# Editing a helical minibinder against bacterial flavodoxin

The starting design is an 83-residue minibinder that rests its first and third helices against a loop-rich patch of flavodoxin, a small bacterial electron carrier. All structures here are computed, and every change in binding is a prediction, not a measurement.

Target sequence: MSKVAVVYWSGTGNTEAMAMAVAEGAKGKGAEVSVITAAEFSPEQVGEYSAIAFGCPSMGSEQLEESEFEPMFTACEGRLSGKNIALFGSYGWGDGEWMRSWESRCNDDGANLACESVICNEAPDDDALVACRELGASLA

Starting design: GNHYESKEEKELKKQLKELFLEFERDLRKAKSKKAMEAVYAKYEKRYEKLEEANPELKKVLEKAAKYMGTLMKVALKELEKAQ

Co-folded model of the target and the binder:
Amino acid sequence: MSKVAVVYWSGTGNTEAMAMAVAEGAKGKGAEVSVITAAEFSPEQVGEYSAIAFGCPSMGSEQLEESEFEPMFTACEGRLSGKNIALFGSYGWGDGEWMRSWESRCNDDGANLACESVICNEAPDDDALVACRELGASLA
Amino acid sequence: GNHYESKEEKELKKQLKELFLEFERDLRKAKSKKAMEAVYAKYEKRYEKLEEANPELKKVLEKAAKYMGTLMKVALKELEKAQ
């Protein structure tokens, strides 16, 4: 019985829609799923979950959201070695650089990226939502 | 491929990246709608200079302008939450 957290920040709702699809995918595989915002998640919770999906949109200069998500993620990094994780988010500008940088950062932290990260331009279309469900299923 | 991203396009994207970082940071410091509108106006002027300097890259700049609007919308929404 796996426990999966879906931990996210969303500004316009696009990444939130992705997060819900990720949760649906994990639940569909029988996981116990917690959907948690960046403001609510702390590093002490990392060990409570067998796997974690992290979601954050591309912000400003193609980086993680600075006020809530980045501090939470930085605080968690020391606990991600060997942790099974996956990444997702939407973007309004750019070509996915924030996700490539974030993947590199997770690899440097020693995390196990369980599957290909899921990105989409603006609101997730049907294909993006399917990919989000598959991402969630891969963690269950 | 070498055909869709020139040295000029790469430099513009770097400048826009710096602009968005500074814009978002300054929007976060603004504590009223009026202050946020002043921040927007400041960065719109910088955007316009980039637009004038790069007439051949209008598609990149149009997407950037739309995204500036998105950043402003998010900032205003967050201000509402704090009040």

The binder's K13, L16, F20, A64 and Y67 surround the target's W93. On helix 1, F20 also touches target G60, K17 and L21 lie against S61, and E24 packs on M59 while hydrogen bonding to the G60 backbone. K17 and R28 form salt bridges with target E97 and E66, respectively.

On helix 3, Y67 touches target G92 and hydrogen bonds to the S58 backbone, V74 and K77 meet G11, and E78 sits near the like-charged E65. Each design is made from, and compared with, the best so far, called the incumbent.

## F20->Y/K66->Q

F20->Y/K66->Q is predicted to weaken binding. Binder F20 packs against target G60 and W93, while K66 only grazes E122. The variant has no reliable pose, so its contacts are unknown. The added hydroxyl may fit poorly in a nonpolar contact, but the lost positive charge could also matter.

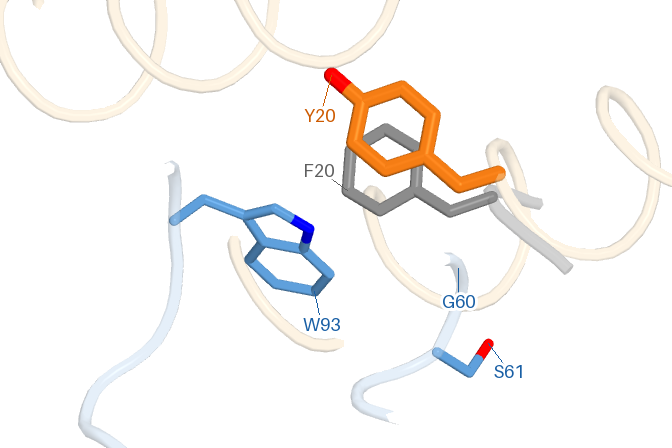
F20->Y beside target G60, S61 and W93, with the old side chain in gray, the new in orange and the target's residues in blue. Dashes in these pictures mark polar contacts in a single prediction; some don't hold up in repeat predictions, and the text doesn't count them.

## F20->Y/Y67->Q

With F20->Y/Y67->Q, predicted binding is weaker. Both original rings lie against target W93, and no dependable placement emerges once they are edited. Glutamine can hydrogen bond, as Y67 does to the target's S58 backbone, but lacks a broad aromatic face. Either edit could be responsible.

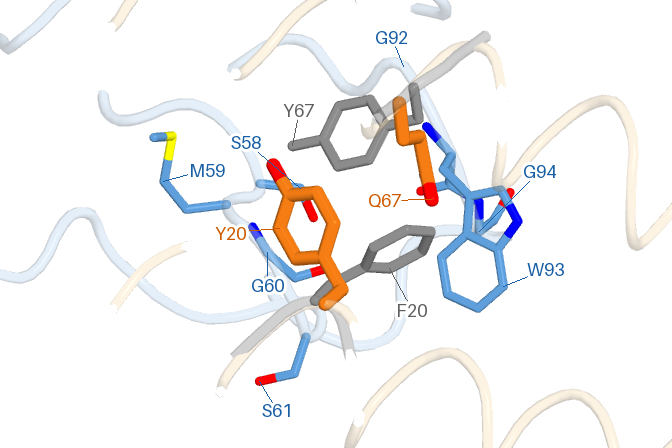
Y67->Q and F20->Y near target S58, G60, G92 and W93, with the variant laid onto the earlier pose.

## F20->L/E78->K

F20->L/E78->K ranks lower, and its position on the target is uncertain. Lysine removes a like-charge pairing with target E65, which should help in principle. Leucine, however, is smaller than phenylalanine and not flat, and may cover target G60 and W93 less well.

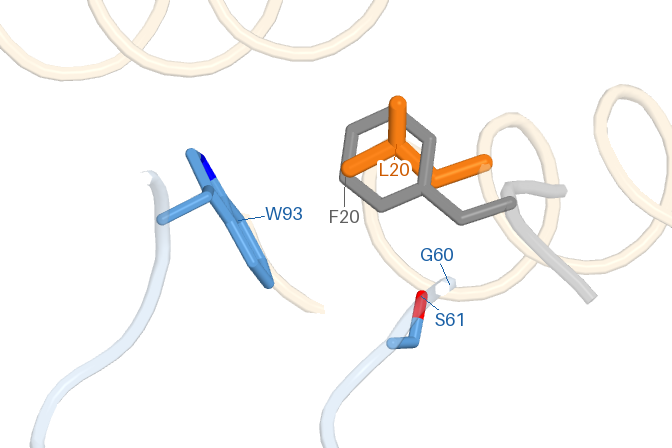
F20->L beside target G60, S61 and W93.

## K17->L/V60->N

Predicted binding weakens with K17->L/V60->N. Leucine cannot keep the salt bridge from binder K17 to target E97, and asparagine puts a polar group where V60 brushes target W93. Without a trustworthy pose, neither change can be singled out.

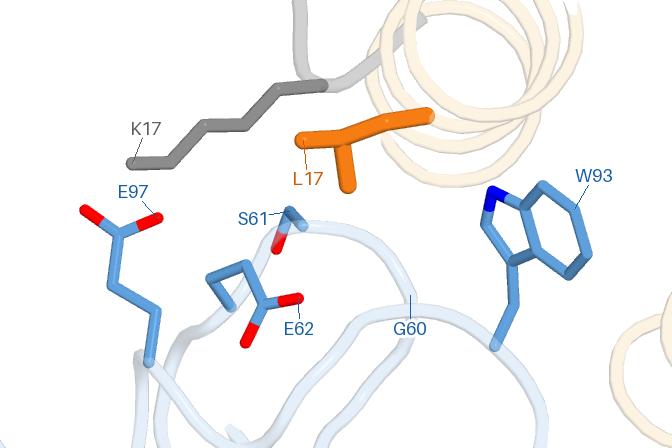
K17->L among target G60, S61, E62, W93 and E97.

## F20->I/L21->Y

The F20->I/L21->Y design ranks below the incumbent and cannot be placed with confidence. It replaces the ring against target G60 and W93 with a branched side chain, and adds bulk where L21 meets target S61. Either could spoil the fit of helix 1 against this loop.

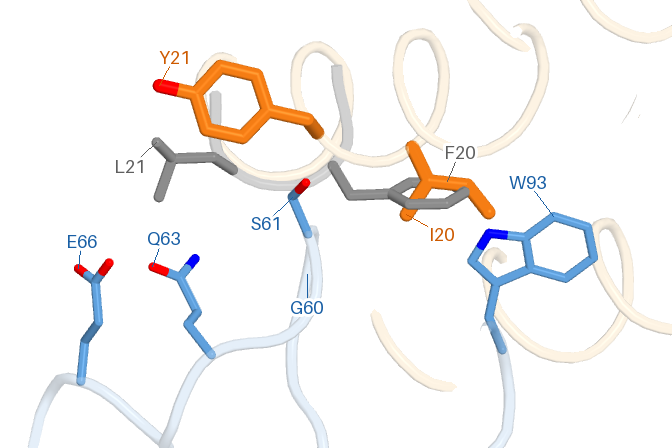
F20->I and L21->Y near target G60, S61, Q63, E66 and W93.

## E24->K/E78->F

E24->K/E78->F is expected to bind more weakly, and no clear pose forms. Binder E24 packs on target M59 and hydrogen bonds to the G60 backbone. Lysine cannot accept a hydrogen bond as a carboxylate does, which may be the cost. Phenylalanine removes the negative charge near target E65 but offers that glutamate no partner.

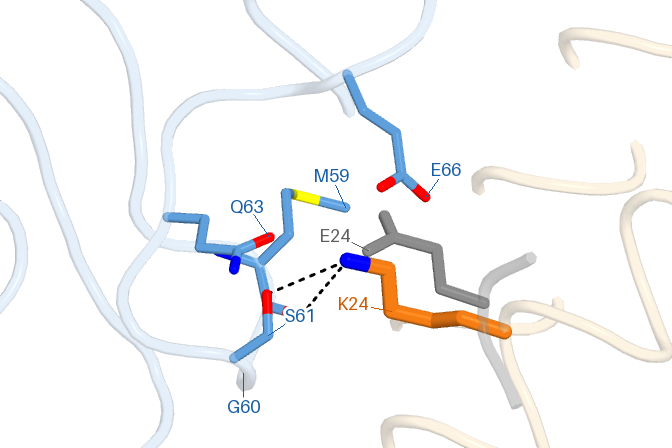
E24->K near target M59, G60, S61, Q63 and E66.

## K63->V/Y67->F

K63->V/Y67->F is predicted to strengthen binding and becomes the incumbent. Binder K63 hardly reaches target W93, whereas V63 packs against it. F67 gives up the hydrogen bond to the target's S58 backbone, keeps G92 and W93, and adds G60. A more nonpolar surround for the tryptophan plausibly explains the gain, though the edits are not separated.

Elsewhere, binder K17 gains contact with W93 and V74 with T12, while A64 leaves W93 and K77 loses its hydrogen bond to G11.

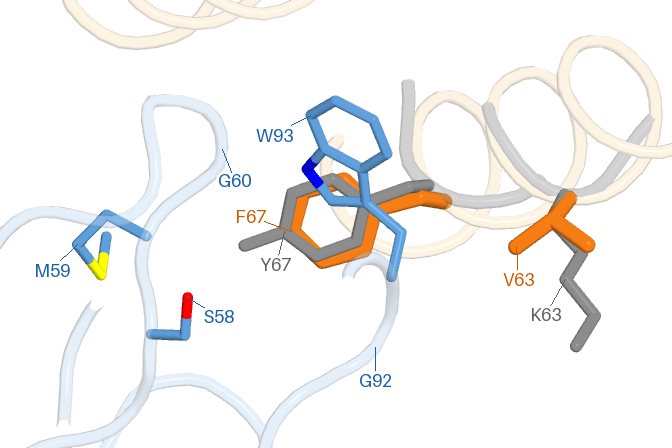
Y67->F and K63->V beside target S58, M59, G60, G92 and W93.

## L16->E/E78->D

Predicted binding is much weaker with L16->E/E78->D, which has no convincing pose. Binder L16 packs on target W93, while E78 has no persistent contact in this incumbent. The likelier cause is therefore the carboxylate at position 16, which would be costly to bury against a tryptophan.

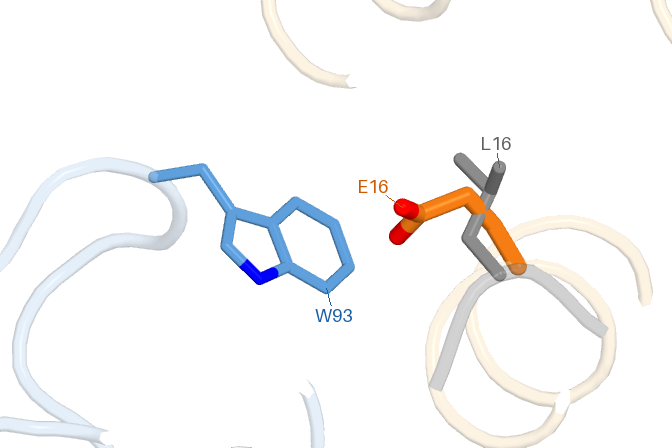
L16->E beside target W93, with the variant laid onto the earlier pose.

## K17->A/T70->Y

K17->A/T70->Y ranks far lower, and its docking is unresolved. In the incumbent, K17 lies against target S61, E62 and W93 and forms salt bridges with E62 and E97. Alanine can make neither bridge. Tyrosine, meanwhile, puts a large ring where T70 just skims target T12, so crowding is an equally possible cause.

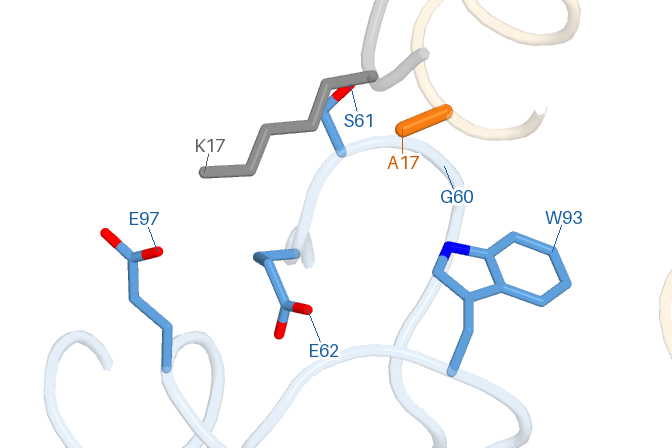
K17->A among target G60, S61, E62, W93 and E97.

## F20->N/E24->H

F20->N/E24->H is predicted to weaken binding sharply, leaving no reliable pose. Both original residues grip the target's G60, F20 by packing and E24 by a backbone hydrogen bond. Small, polar asparagine is a poor substitute for a ring against target W93, and histidine may not reproduce the glutamate's geometry.

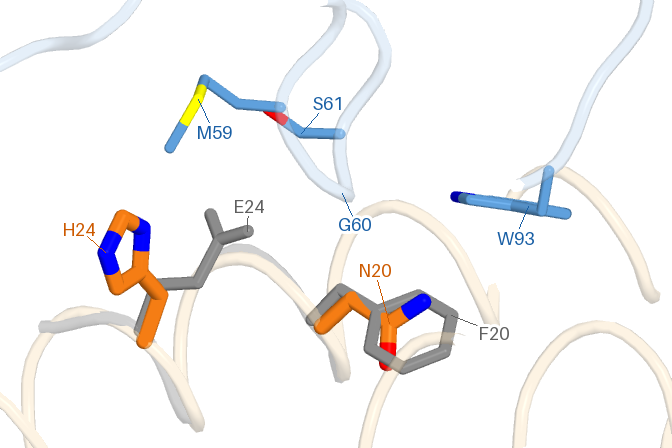
F20->N and E24->H near target M59, G60, S61 and W93, with the variant laid onto the earlier pose.

## K17->G/L21->T

With K17->G/L21->T, predicted binding is much stronger, and this design becomes the incumbent. Glycine abandons the salt bridges to target E62 and E97 and only grazes G60 and S61. Threonine replaces leucine's packing on S61 with a hydrogen bond to its backbone. On helix 3, V60 and A64 now pack on target W93, V74 trades T12 for W9, and F67 loses G60.

Smaller side chains may let the binder settle more snugly against the loop, although neither edit is tested alone. The lysine's salt bridges are evidently dispensable here, so the lower ranks with leucine and alanine at 17 may reflect their bulk relative to glycine, or their accompanying edits.

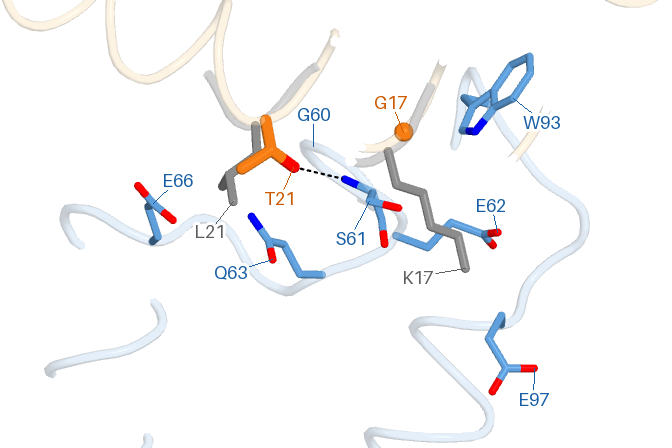
K17->G and L21->T near target G60, S61, E62, W93 and E97.

## L16->E/T70->V

The L16->E/T70->V design ranks far lower and has no dependable placement. Valine is about the size of T70, which makes only glancing contact with target T12. Glutamate again replaces a leucine packed on target W93. A large loss with two different partner edits suggests that this position tolerates the acid poorly.

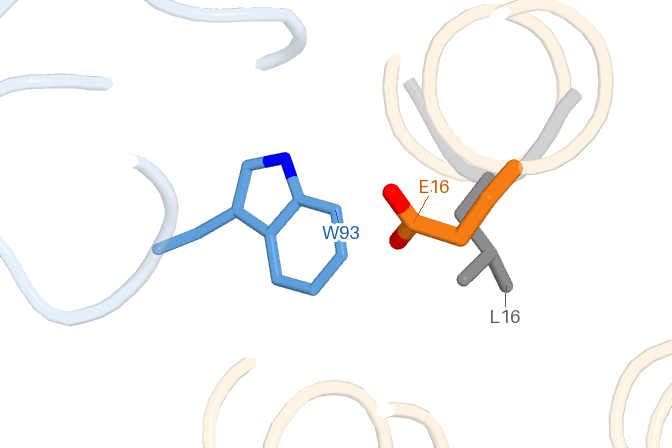
L16->E beside target W93, with the variant laid onto the earlier pose.

## E24->M/K77->F

Predicted binding falls steeply with E24->M/K77->F. Methionine packs on target M59 and G60 but loses the glutamate's hydrogen bond to the G60 backbone. K77, which in this incumbent again bonds to the target's G11 backbone, gives way to a phenylalanine with no lasting contact. Binder V60 also leaves W93. Nonpolar side chains appear to be poor replacements for these polar anchors, though the share of each is unknown.

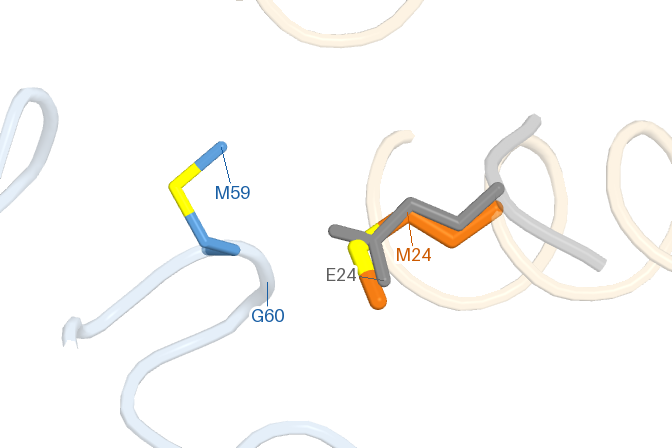
E24->M beside target M59 and G60.

## K13->A/F67->Y

K13->A/F67->Y is predicted to weaken binding greatly. Binder K13 packs on target W93, which alanine scarcely reaches. Y67 keeps G92 and W93 and hydrogen bonds to the G60 backbone, but loses the packing F67 has on M59, and binder V60 comes off W93. The new hydrogen bond seems not to repay the thinner packing, in keeping with the earlier gain when phenylalanine came in.

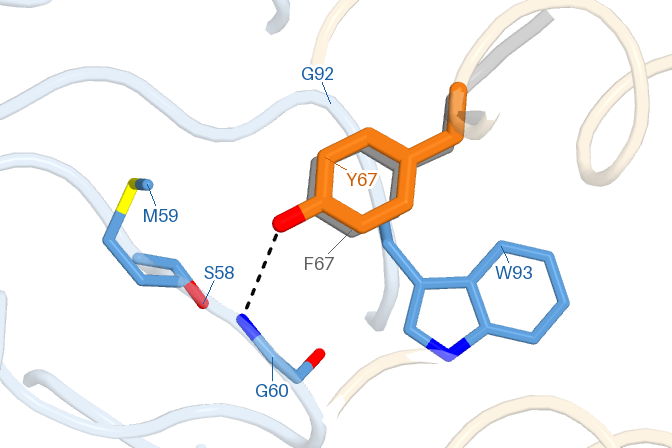
F67->Y among target S58, M59, G60, G92 and W93.

## L16->Q/R25->Y

L16->Q/R25->Y ranks far below the incumbent, with no credible pose. Glutamine is uncharged but still puts a polar group against target W93, so position 16 may need a hydrocarbon side chain. Tyrosine also removes the salt bridge that binder R25 makes with target E66 in the incumbent, which could account for some or all of the loss.

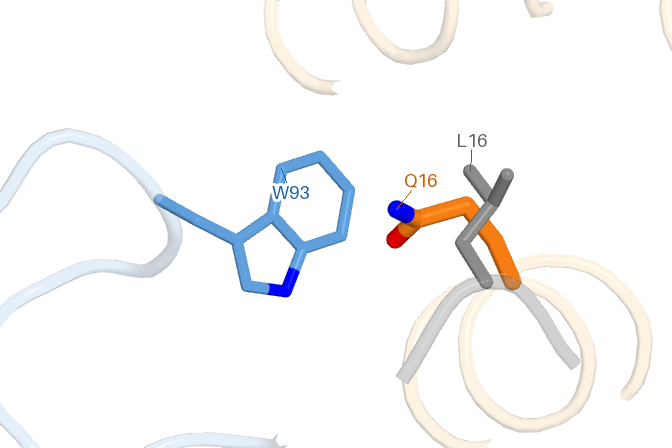
L16->Q beside target W93, with the variant laid onto the earlier pose.

## L57->H/E78->R

L57->H/E78->R is predicted to strengthen binding and takes over as the incumbent. Position 57, in a binder loop, has no stable target contact before or after. E78 lies near the like-charged target E68, whereas R78 forms a salt bridge with E65 and a hydrogen bond to S67. Turning repulsion into attraction is the probable source of the gain. The earlier lysine here came with F20->L, which may have masked any benefit.

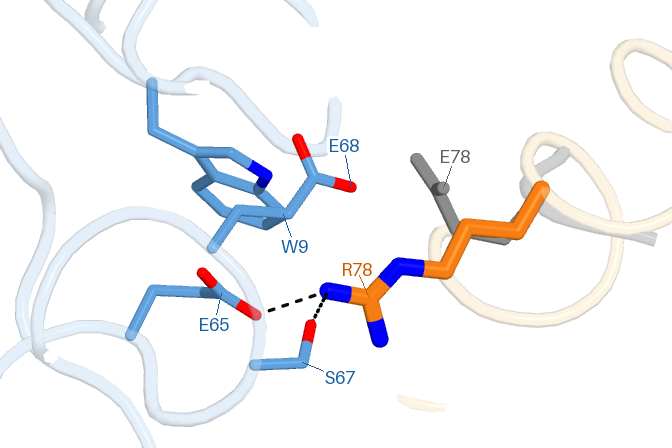
E78->R near target W9, E65, S67 and E68.

## E44->L/K59->E

E44->L/K59->E leaves predicted binding about the same, and the incumbent stays. Neither position 44 on helix 2 nor position 59 on helix 3 holds a contact with the target, before or after, which probably explains why altering their charges matters so little.

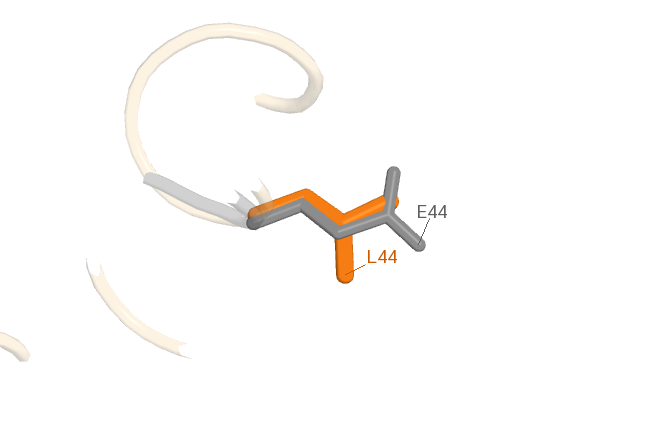
E44->L, with no target residue close enough to draw.

## A38->K/E51->K

The A38->K/E51->K design ranks about level with the incumbent and is not kept. Both positions are on helix 2, and neither the old residues nor the lysines engage the target. Extra positive charge seems to offer little without an acidic partner in reach.

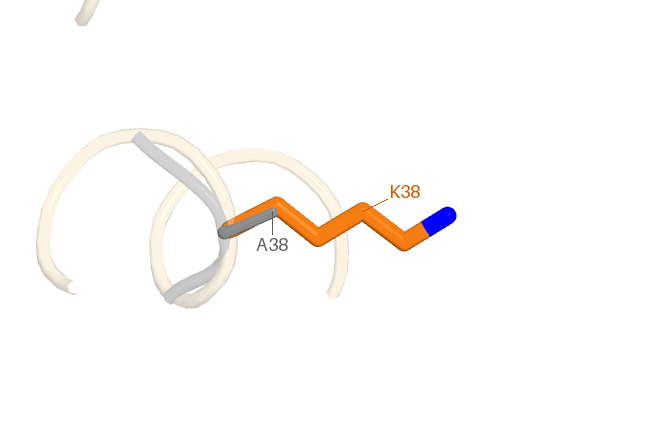
A38->K, with no target residue near enough to show.

## A38->K/K59->E

With A38->K/K59->E, predicted binding is essentially unchanged, so the incumbent remains. Both positions stay clear of the target, and the outcome agrees with those of the same edits in other pairings.

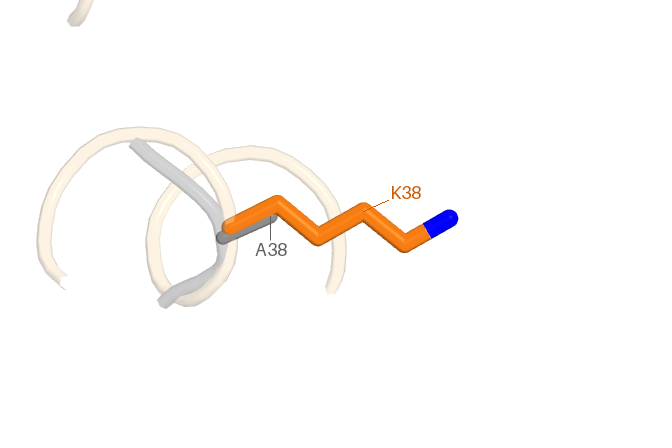
A38->K, with no target residue within drawing distance.

## What the target wants from a binder

The best design overall carries K17->G/L21->T/L57->H/K63->V/Y67->F/E78->R. It ranks far higher than the start, and its predicted interface is confident.

Final design: GNHYESKEEKELKKQLGELFTEFERDLRKAKSKKAMEAVYAKYEKRYEKLEEANPEHKKVLEVAAKFMGTLMKVALKRLEKAQ

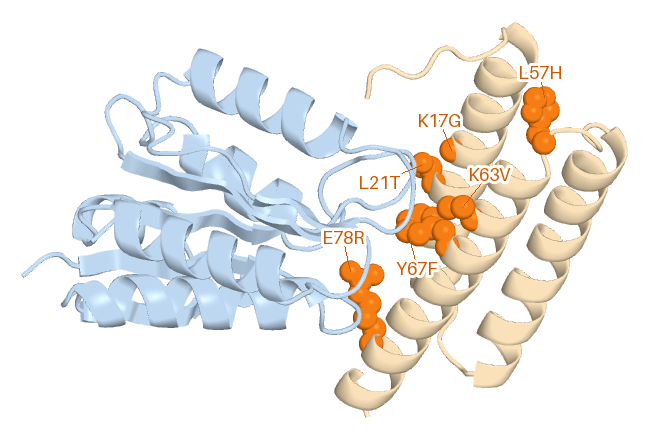
The whole final complex, with the target in pale blue, the binder in pale orange and the side chains that differ from the start as orange spheres.

Above all, the predictions favor a close, nonpolar surround for target W93, supplied by binder L16, F20, V60, V63, A64, F67 and the long side chain of K13. They favor leucine at 16, phenylalanine at 20 and 67, and a compact hydrophobic residue at 63. Every design that replaces L16 or F20 ranks lower, although each carries a second edit.

Along the target loop from M59 to S61, they favor small residues and backbone hydrogen bonds: glycine at 17 together with threonine at 21, which bonds to S61, and glutamate at 24, which bonds to G60.

At the edges, they favor positive side chains that reach particular acids. In the final model, binder R25 and R28 pair with target E66, R78 with E65, and K66 with E122. Binder K73 and V74 add packing on the target's W9, G11 and T12.

The predictions argue against polar residues at 16, replacing F20 or E24, and an acid at 78. More tentatively, they disfavor shortening K13 and placing large rings at 21, 70 or 77. Changing charge at positions away from the interface brings no appreciable predicted gain.